Refining a nanobody against a bleomycin resistance protein

The starting design is a nanobody of 118 residues that sits against strands and loops of a bleomycin resistance protein from Rhodobacterales. Nothing was tested at the bench: the structures and all effects on binding are a model's predictions.

Target: MRLGRATPILRMFDEGKAREFYVDWLQFKVQFEHRFGANMPLYLGLVRDDLELHLSEHHGDTTPGTRVRLAVDGIHAFYDDIASRRYAFLRPGAPQKQEWGEWDLTLTDPFGNKLTFYENMQ

Starting design: QVKLEESGGGLVQAGGSLRLSCAASGRTFRIRRMGWFRQTPGKERELVAAINWTDDDTHYADSVKGRFTISRDNAKSTVYLQMNSLKPEDTAVYYCAAQDYFEFKAYWGPGTQVTVSS

Predicted starting complex, target first:
């Protein structure tokens, strides 16, 4: 038996704002989406490279304002990539060196979720 | 997989009432919510009402608000649709549906006819 990777489910309150942040700016691709019926909550599956995240408008799927830590190989290149594109509501700061031996960069999405991208120093 | 079976359809006069039932069996722990859809010939299936499996949040089509009430009994894995003040426009095949929590899709029942006569 072997446990695998986690797929975080993050709270989403607005499809348009989610797509601007995750798809247009951060360049995730929509792997799938599902809505039970008209005006019902949306569920989005997002992927970029090996990273998979889900966004849910469903009340009971997750708690808003959570933090996830997301491993990156090449965090400075990642910063350069996202800094090269405009996002109307946030300008990212450069990765910060942490005393415990990592570089990290935290982005807050439109719903208060915190994405902490990190790379261990070796 | 989840299997759904509807009951309670039939013929009723305008202004009357019917109560539909939908029993779920199989892997019912997968159900996120259940609902009722309806379809008339030549039209797309439309959502009538839905209810969450773990709380009592409900959703209704504007055309049925105040007349229809959805409810559930988790112990029986069953959802109900109480249809009051029925109109001829409510005539349709009514389908029970369950949204799968893990596979992001819906399961469907075979449907039950509701006919409202003038």
């Amino acid at each position: 038996m072997r446990l695998g990777r986690a797929t975080p489910i993050l709270r989403m309150f607005d499809e348009g704002k989610a797509r601007e942040f995750y798809v247009d700016w951060l360049q995730f691709k929509v792997q799938f989406e599902h809505r039970f019926g008209a005006n019902m909550p949306l569920y989005l599956g997002l992927v970029r490279d090996d990273l998979e995240l889900h966004l849910s408008e469903h009340h009971g799927d997750t708690t808003p304002g959570t933090r996830v830590r997301l491993a990156v190989d090449g965090i400075h290149a990642f910063y350069d990539d996202i800094a090269s594109r405009r996002y109307a509501f946030l300008r990212p700061g450069a990765p910060q060196k942490q005393e415990w031996g990592e570089w990290d960069l935290t982005l807050t999405d439109p719903f208060g979720n915190k994405l902490t991208f990190y790379e261990n120093m070796q | 997989q989840v299997k759904l079976e509807e009951s309670g359809g039939g013929l009723v006069q305008a202004g009357g009432s019917l109560r539909l039932s939908c029993a779920a069996s199989g892997r019912t722990f997968r159900i996120r919510r259940m609902g009722w859809f309806r379809q008339t010939p030549g039209k797309e299936r439309e959502l009538v009402a839905a209810i969450n499996w773990t709380d009592d949040d409900t959703h209704y089509a504007d055309s049925v608000k105040g007349r229809f009430t959805i409810s559930r009994d988790n112990a029986k894995s069953t959802v109900y649709l109480q249809m009051n003040s029925l109109k001829p426009e409510d005539t349709a095949v009514y389908y029970c549906a369950a949204q799968d929590y893990f596979e992001f899709k819906a399961y469907w029942g075979p449907g039950t006819q509701v006919t409202v006569s003038s």

Numbering runs sequentially along each chain and follows no antibody scheme. The target's Phe36 lies among the binder's Arg33, Phe37, Ala50, Ala97, Gln99 and Ala106, while target Met40 meets binder Arg33, Leu47, Ala50 and His59. From the binder's CDR1 loop, Arg32 forms a salt bridge with target Asp61. From CDR3, Gln99 hydrogen-bonds to target His34, and Phe104 rests against target Phe32 and Tyr43.

The first trial combines R32Y, M34Y, Q99Y and K105N, and ranks worse than the start. Tyrosines replace the binder's partners for target Asp61 and His34, while the other positions had only marginal contacts. The variant cannot be placed reliably on the target, and no single substitution can be blamed.

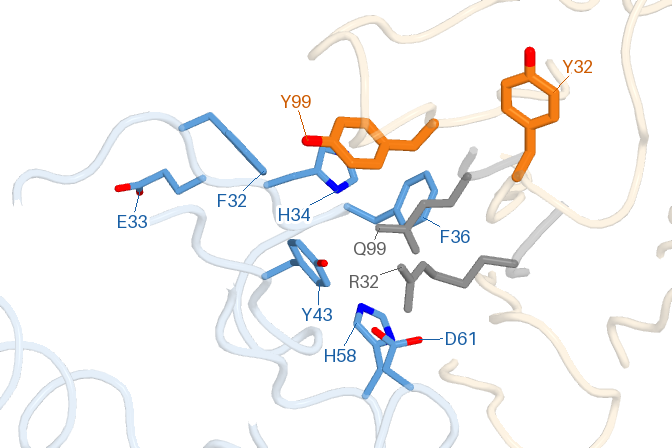
Q99Y and R32Y near target His34, Phe36, His58 and Asp61, with old side chains in gray, new ones in orange and target residues in blue. These views use one predicted model apiece and draw its polar contacts as dashes; the discussion ignores those that don't recur across predictions.

R32L, D56G, D57S and K105R together also rank worse. Of the residues replaced, only Arg32 had substantial contacts, and leucine cannot reproduce its salt bridge to target Asp61. That is a plausible cause, though the new binding geometry is uncertain.

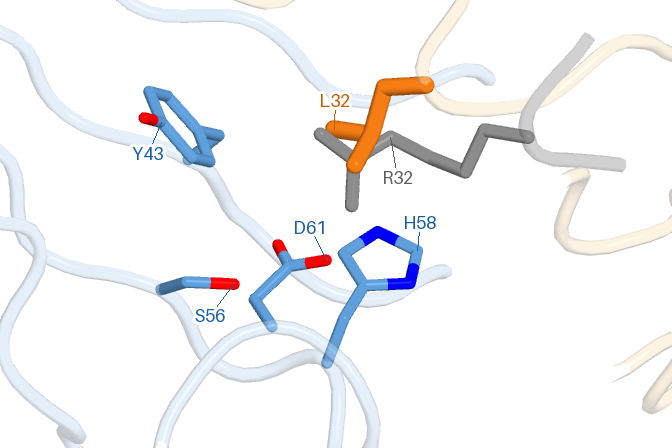
R32L beside target His58 and Asp61.

With R33Y and A50Y, the design ranks worse. Both original residues lie against target Phe36 and Met40. A tyrosine ring may be too much for the space alanine occupied, but no dependable structure emerges to check this.

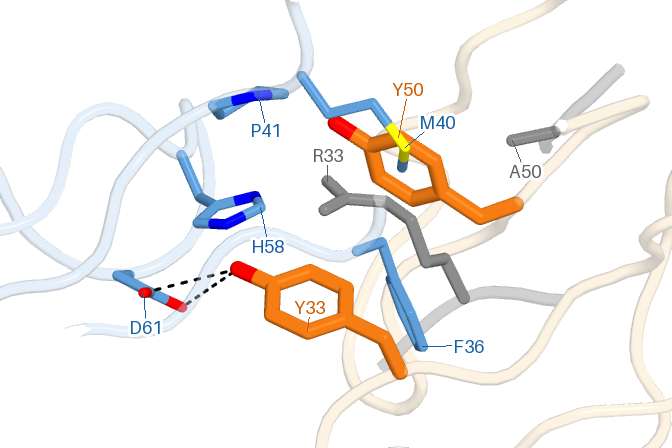
R33Y and A50Y near target Phe36, Met40 and His58.

Pairing R32Y with G35R ranks worse. It removes the charge facing target Asp61 and puts a long side chain where binder Gly35 only grazed target Phe36. Either change could be why the model finds no clear placement.

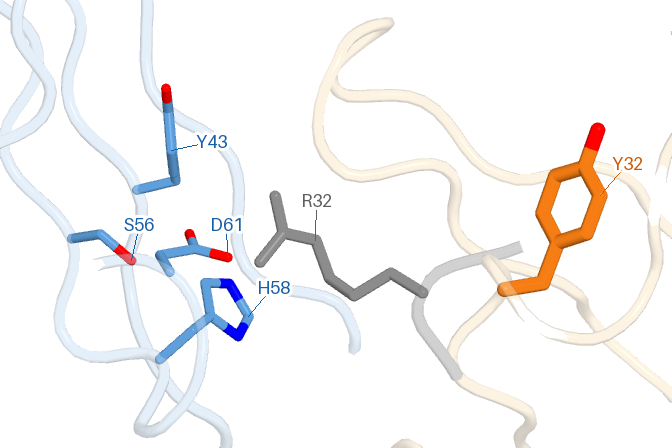
R32Y, laid onto the earlier design's pose, near target His58 and Asp61.

G35S alone ranks worse, again without a settled binding mode. Since even serine is unwelcome, the binder may need glycine here, either to leave room near target Phe36 or to suit its own fold.

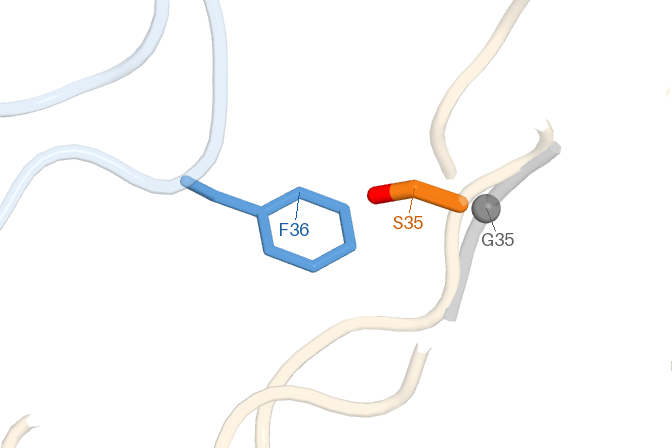
G35S, overlaid on the earlier design's pose, beside target Phe36.

The CDR2 substitution D55N ranks worse. Binder Asp55 only brushes target His59, and asparagine keeps its shape while dropping its charge. So faint a contact does not explain why the variant's position becomes uncertain.

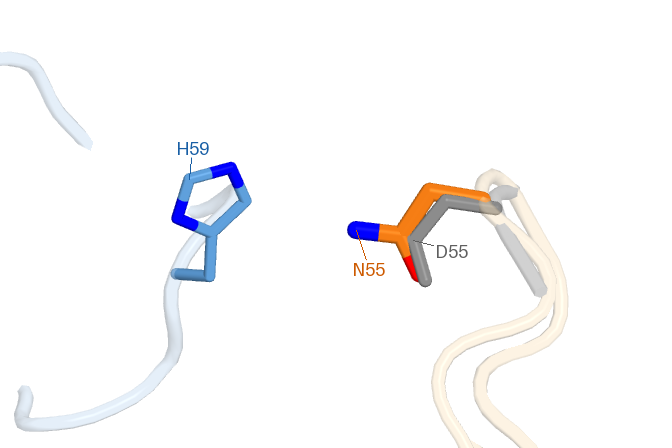
D55N, superimposed on the earlier design's pose, beside target His59.

Next come R32L, D57Q, F104I and A106N, which rank worse as a group. They alter the binder's contacts with target Asp61, Phe32, Tyr43 and Phe36 all at once. With no trustworthy complex to inspect, the trial says little about any one of them.

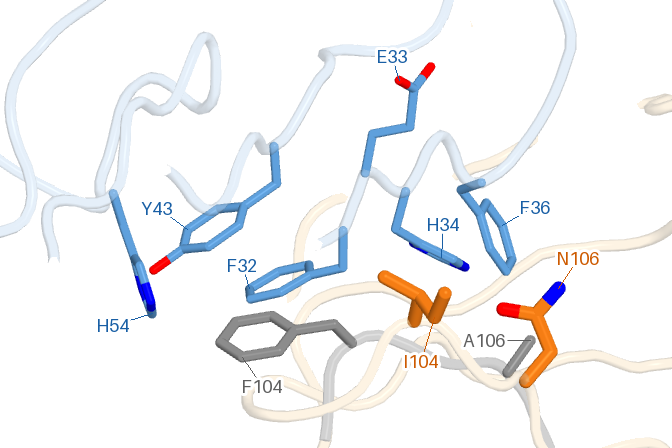
A106N and F104I, laid onto the earlier design's pose, near target Phe32, His34, Phe36 and Tyr43.

On its own, F104L ranks worse. Binder Phe104 lay against the rings of target Phe32 and Tyr43, whereas the leucine variant has no convincing placement. Leucine is hydrophobic too, so this patch appears to prefer a broad, flat aromatic surface.

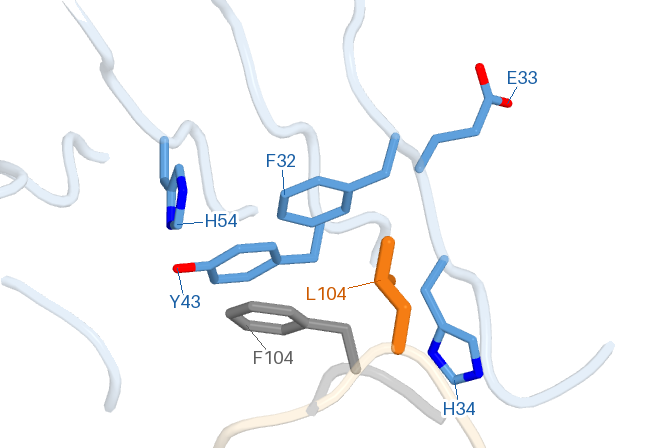
F104L, overlaid on the earlier design's pose, near target Phe32 and Tyr43.

R33D ranks about the same as the start, which remains the best design so far. Aspartate still touches target Phe36 but gives up arginine's contact with Met40 and hydrogen bond to His58, and binder Ala106 loses touch with Phe36. That even a charge reversal is tolerated suggests arginine is not essential here.

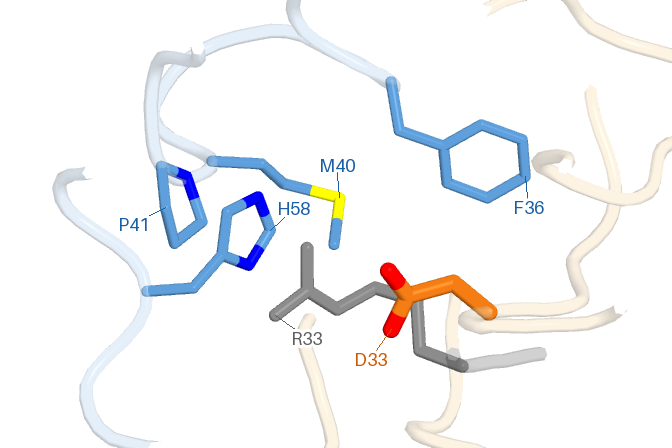
R33D near target Phe36, Met40, Pro41 and His58.

A106N by itself ranks far better. Alanine merely leaned on target Phe36. Asparagine keeps that contact and adds hydrogen bonds to target His34 and the backbone of Phe36, while binder Leu47 now also reaches Phe36. An amide can both donate and accept hydrogen bonds, which likely suits these polar groups beside a hydrophobic ring. The same substitution was part of an earlier losing group, showing how a combination can hide a useful change. This variant becomes the best design so far.

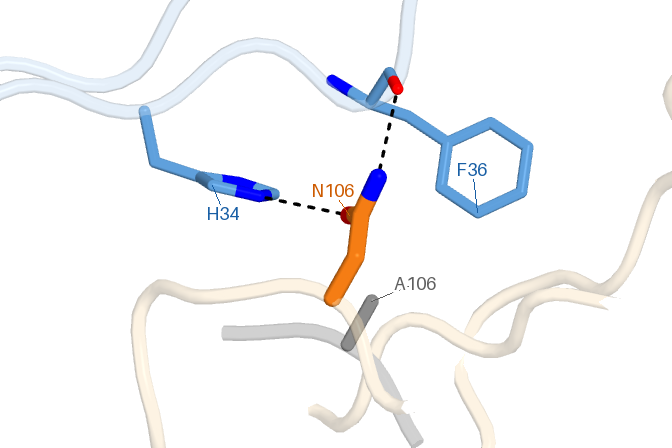
A106N beside target His34 and Phe36.

Made on that design, R32G ranks worse. Binder Arg32 had been lying against target His58, hydrogen-bonding to it and pairing with Asp61, and glycine makes no lasting contact. Binder Arg33 and Asn52 pick up contacts with His58, but Arg33 leaves target Met40 and binder Gln99 loses its hydrogen bond to target His34. The rearrangement apparently fails to make up for the missing side chain.

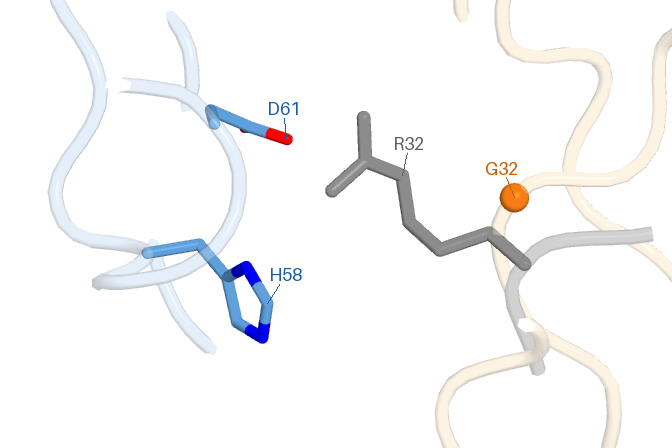
R32G beside target His58 and Asp61.

N106Q ranks worse than the best design so far. Glutamine keeps asparagine's interactions with target His34 and Phe36, and binder Phe104 even gains a contact with target His54, so the contacts do not explain the drop. Perhaps the longer, more flexible side chain costs more to hold in place.

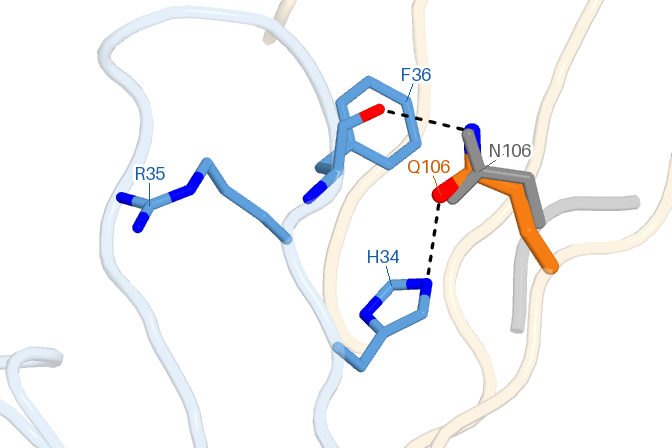
N106Q near target His34, Arg35 and Phe36.

Combining R32Y with F104R ranks far worse. The salt bridge to target Asp61 is removed, and a charged side chain replaces the ring that met target Phe32, His34 and Tyr43. No reliable arrangement is found. The result fits an aromatic preference at binder position 104, although the two substitutions cannot be separated.

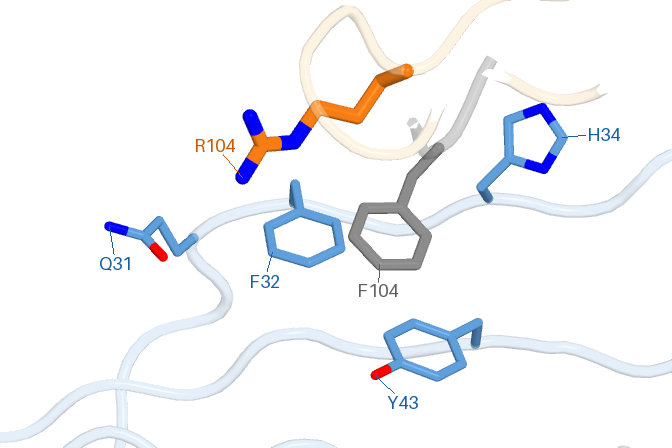
F104R near target Phe32, His34 and Tyr43.

R33F with Q99E ranks better. Binder Phe33 gives up arginine's hydrogen bond to target His58 and spreads across Phe36, Met40, Pro41 and His58, a largely nonpolar surface that plausibly suits a ring. Binder Glu99 keeps glutamine's hydrogen bond to target His34 and its contacts with His34 and Phe36. New hydrogen bonds also link binder Asp55 to target His59, and the backbone of binder Phe104 to target His34. The credit cannot be divided, and both substitutions join A106N in the best design so far.

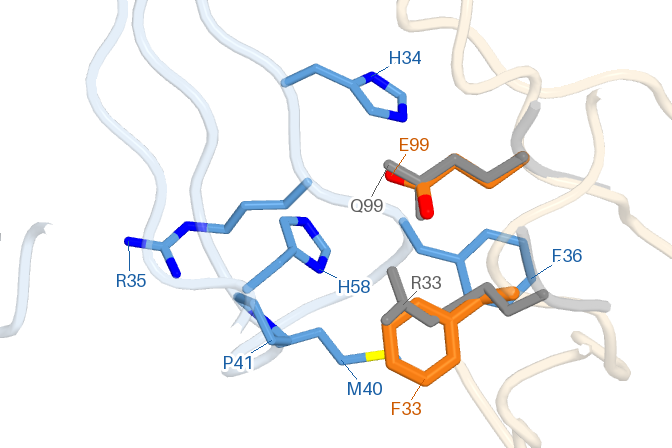
R33F and Q99E near target His34, Phe36, Met40, Pro41 and His58.

F104W leaves the ranking essentially unchanged. Tryptophan preserves phenylalanine's contacts with target Phe32, His34 and Tyr43 and extends to His54. This supports the idea that the site favors an aromatic ring, but the extra size earns nothing, and binder Phe104 stays.

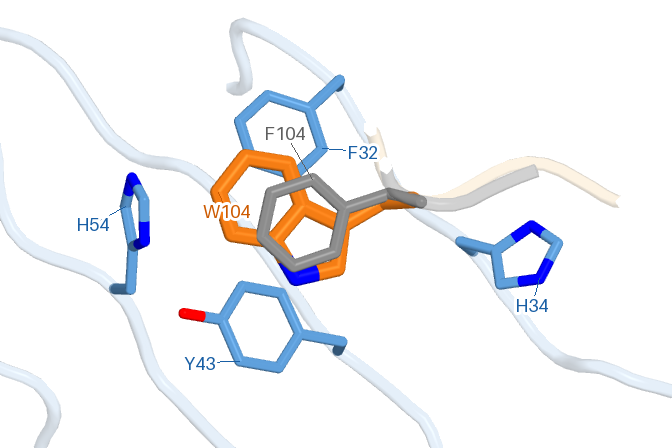
F104W near target Phe32, His34, Tyr43 and His54.

D57S ranks about level with the best design so far and is not kept. Binder Asp57 scarcely reached target His59, and serine has no consistent partner, so the position seems to contribute little.

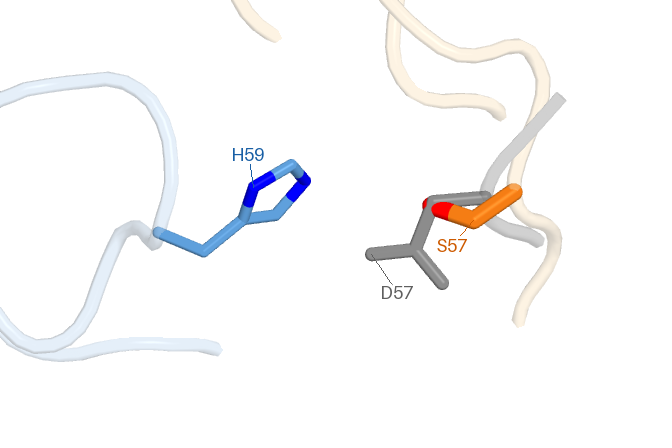
D57S beside target His59.

Together, R32Y, D56G, D100G and Y101R rank better, and all are carried forward. Binder Tyr32 loses arginine's salt bridge and its hydrogen bond to target His58, but lies against His58 and Asp61 and hydrogen-bonds to the latter. Where binder Tyr101 hardly met Asp61, Arg101 forms a salt bridge with it and hydrogen-bonds to the backbone of target Gly60. Binder Phe102 gains contacts with target Ile9 and Tyr43, while binder Asp55 loses its bond to target His59 and Phe104 stops packing against target His34. Binder positions 56 and 100 have no stable contact before or after, though glycines could change how the loops bend. One reading is that R32Y, present in earlier losing combinations, is acceptable here because Arg101 takes over the charge pairing, but no variant isolates this.

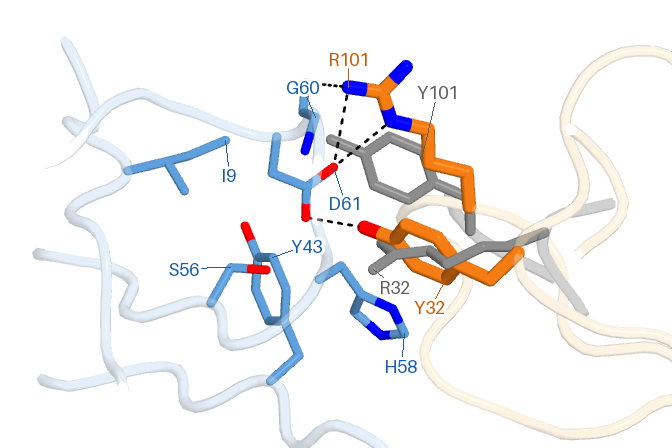
R32Y and Y101R near target Ile9, Tyr43, His58, Gly60 and Asp61.

This is the best design overall. It carries R32Y, R33F, D56G, Q99E, D100G, Y101R and A106N, ranks far better than the start, and has a confidently predicted interface.

Final design: QVKLEESGGGLVQAGGSLRLSCAASGRTFRIYFMGWFRQTPGKERELVAAINWTDGDTHYADSVKGRFTISRDNAKSTVYLQMNSLKPEDTAVYYCAAEGRFEFKNYWGPGTQVTVSS

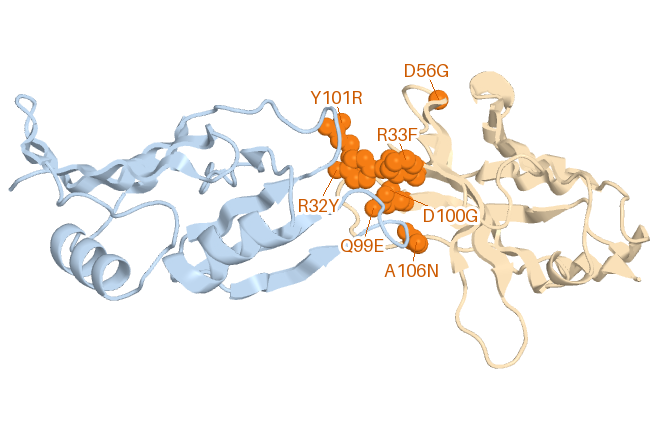
The whole final complex, with the target in pale blue, the binder in pale orange and side chains that differ from the start as orange spheres.

The predictions favor a binder that encloses target Phe36 and covers Met40 with mostly nonpolar side chains, here Phe33, Phe37, Leu47, Ala50 and Ala97. Beside them, they favor hydrogen-bonding partners for target His34 and the Phe36 backbone. Asparagine at binder position 106 is the clearest single gain, and Glu99 also engages His34. Binder position 104 does best with an aromatic ring against target Phe32 and Tyr43, and target Asp61 appears to want a positive partner, supplied from binder position 32 or 101. Support for binder Tyr32, Phe33, Glu99 and Arg101 comes only from combinations.

On the binder, the predictions disfavor adding a side chain at Gly35, lengthening Asn106 to glutamine, replacing Phe104 with a nonaromatic residue, and removing Arg32 without another charged partner for target Asp61. They also disfavor D55N, for reasons the contacts leave open.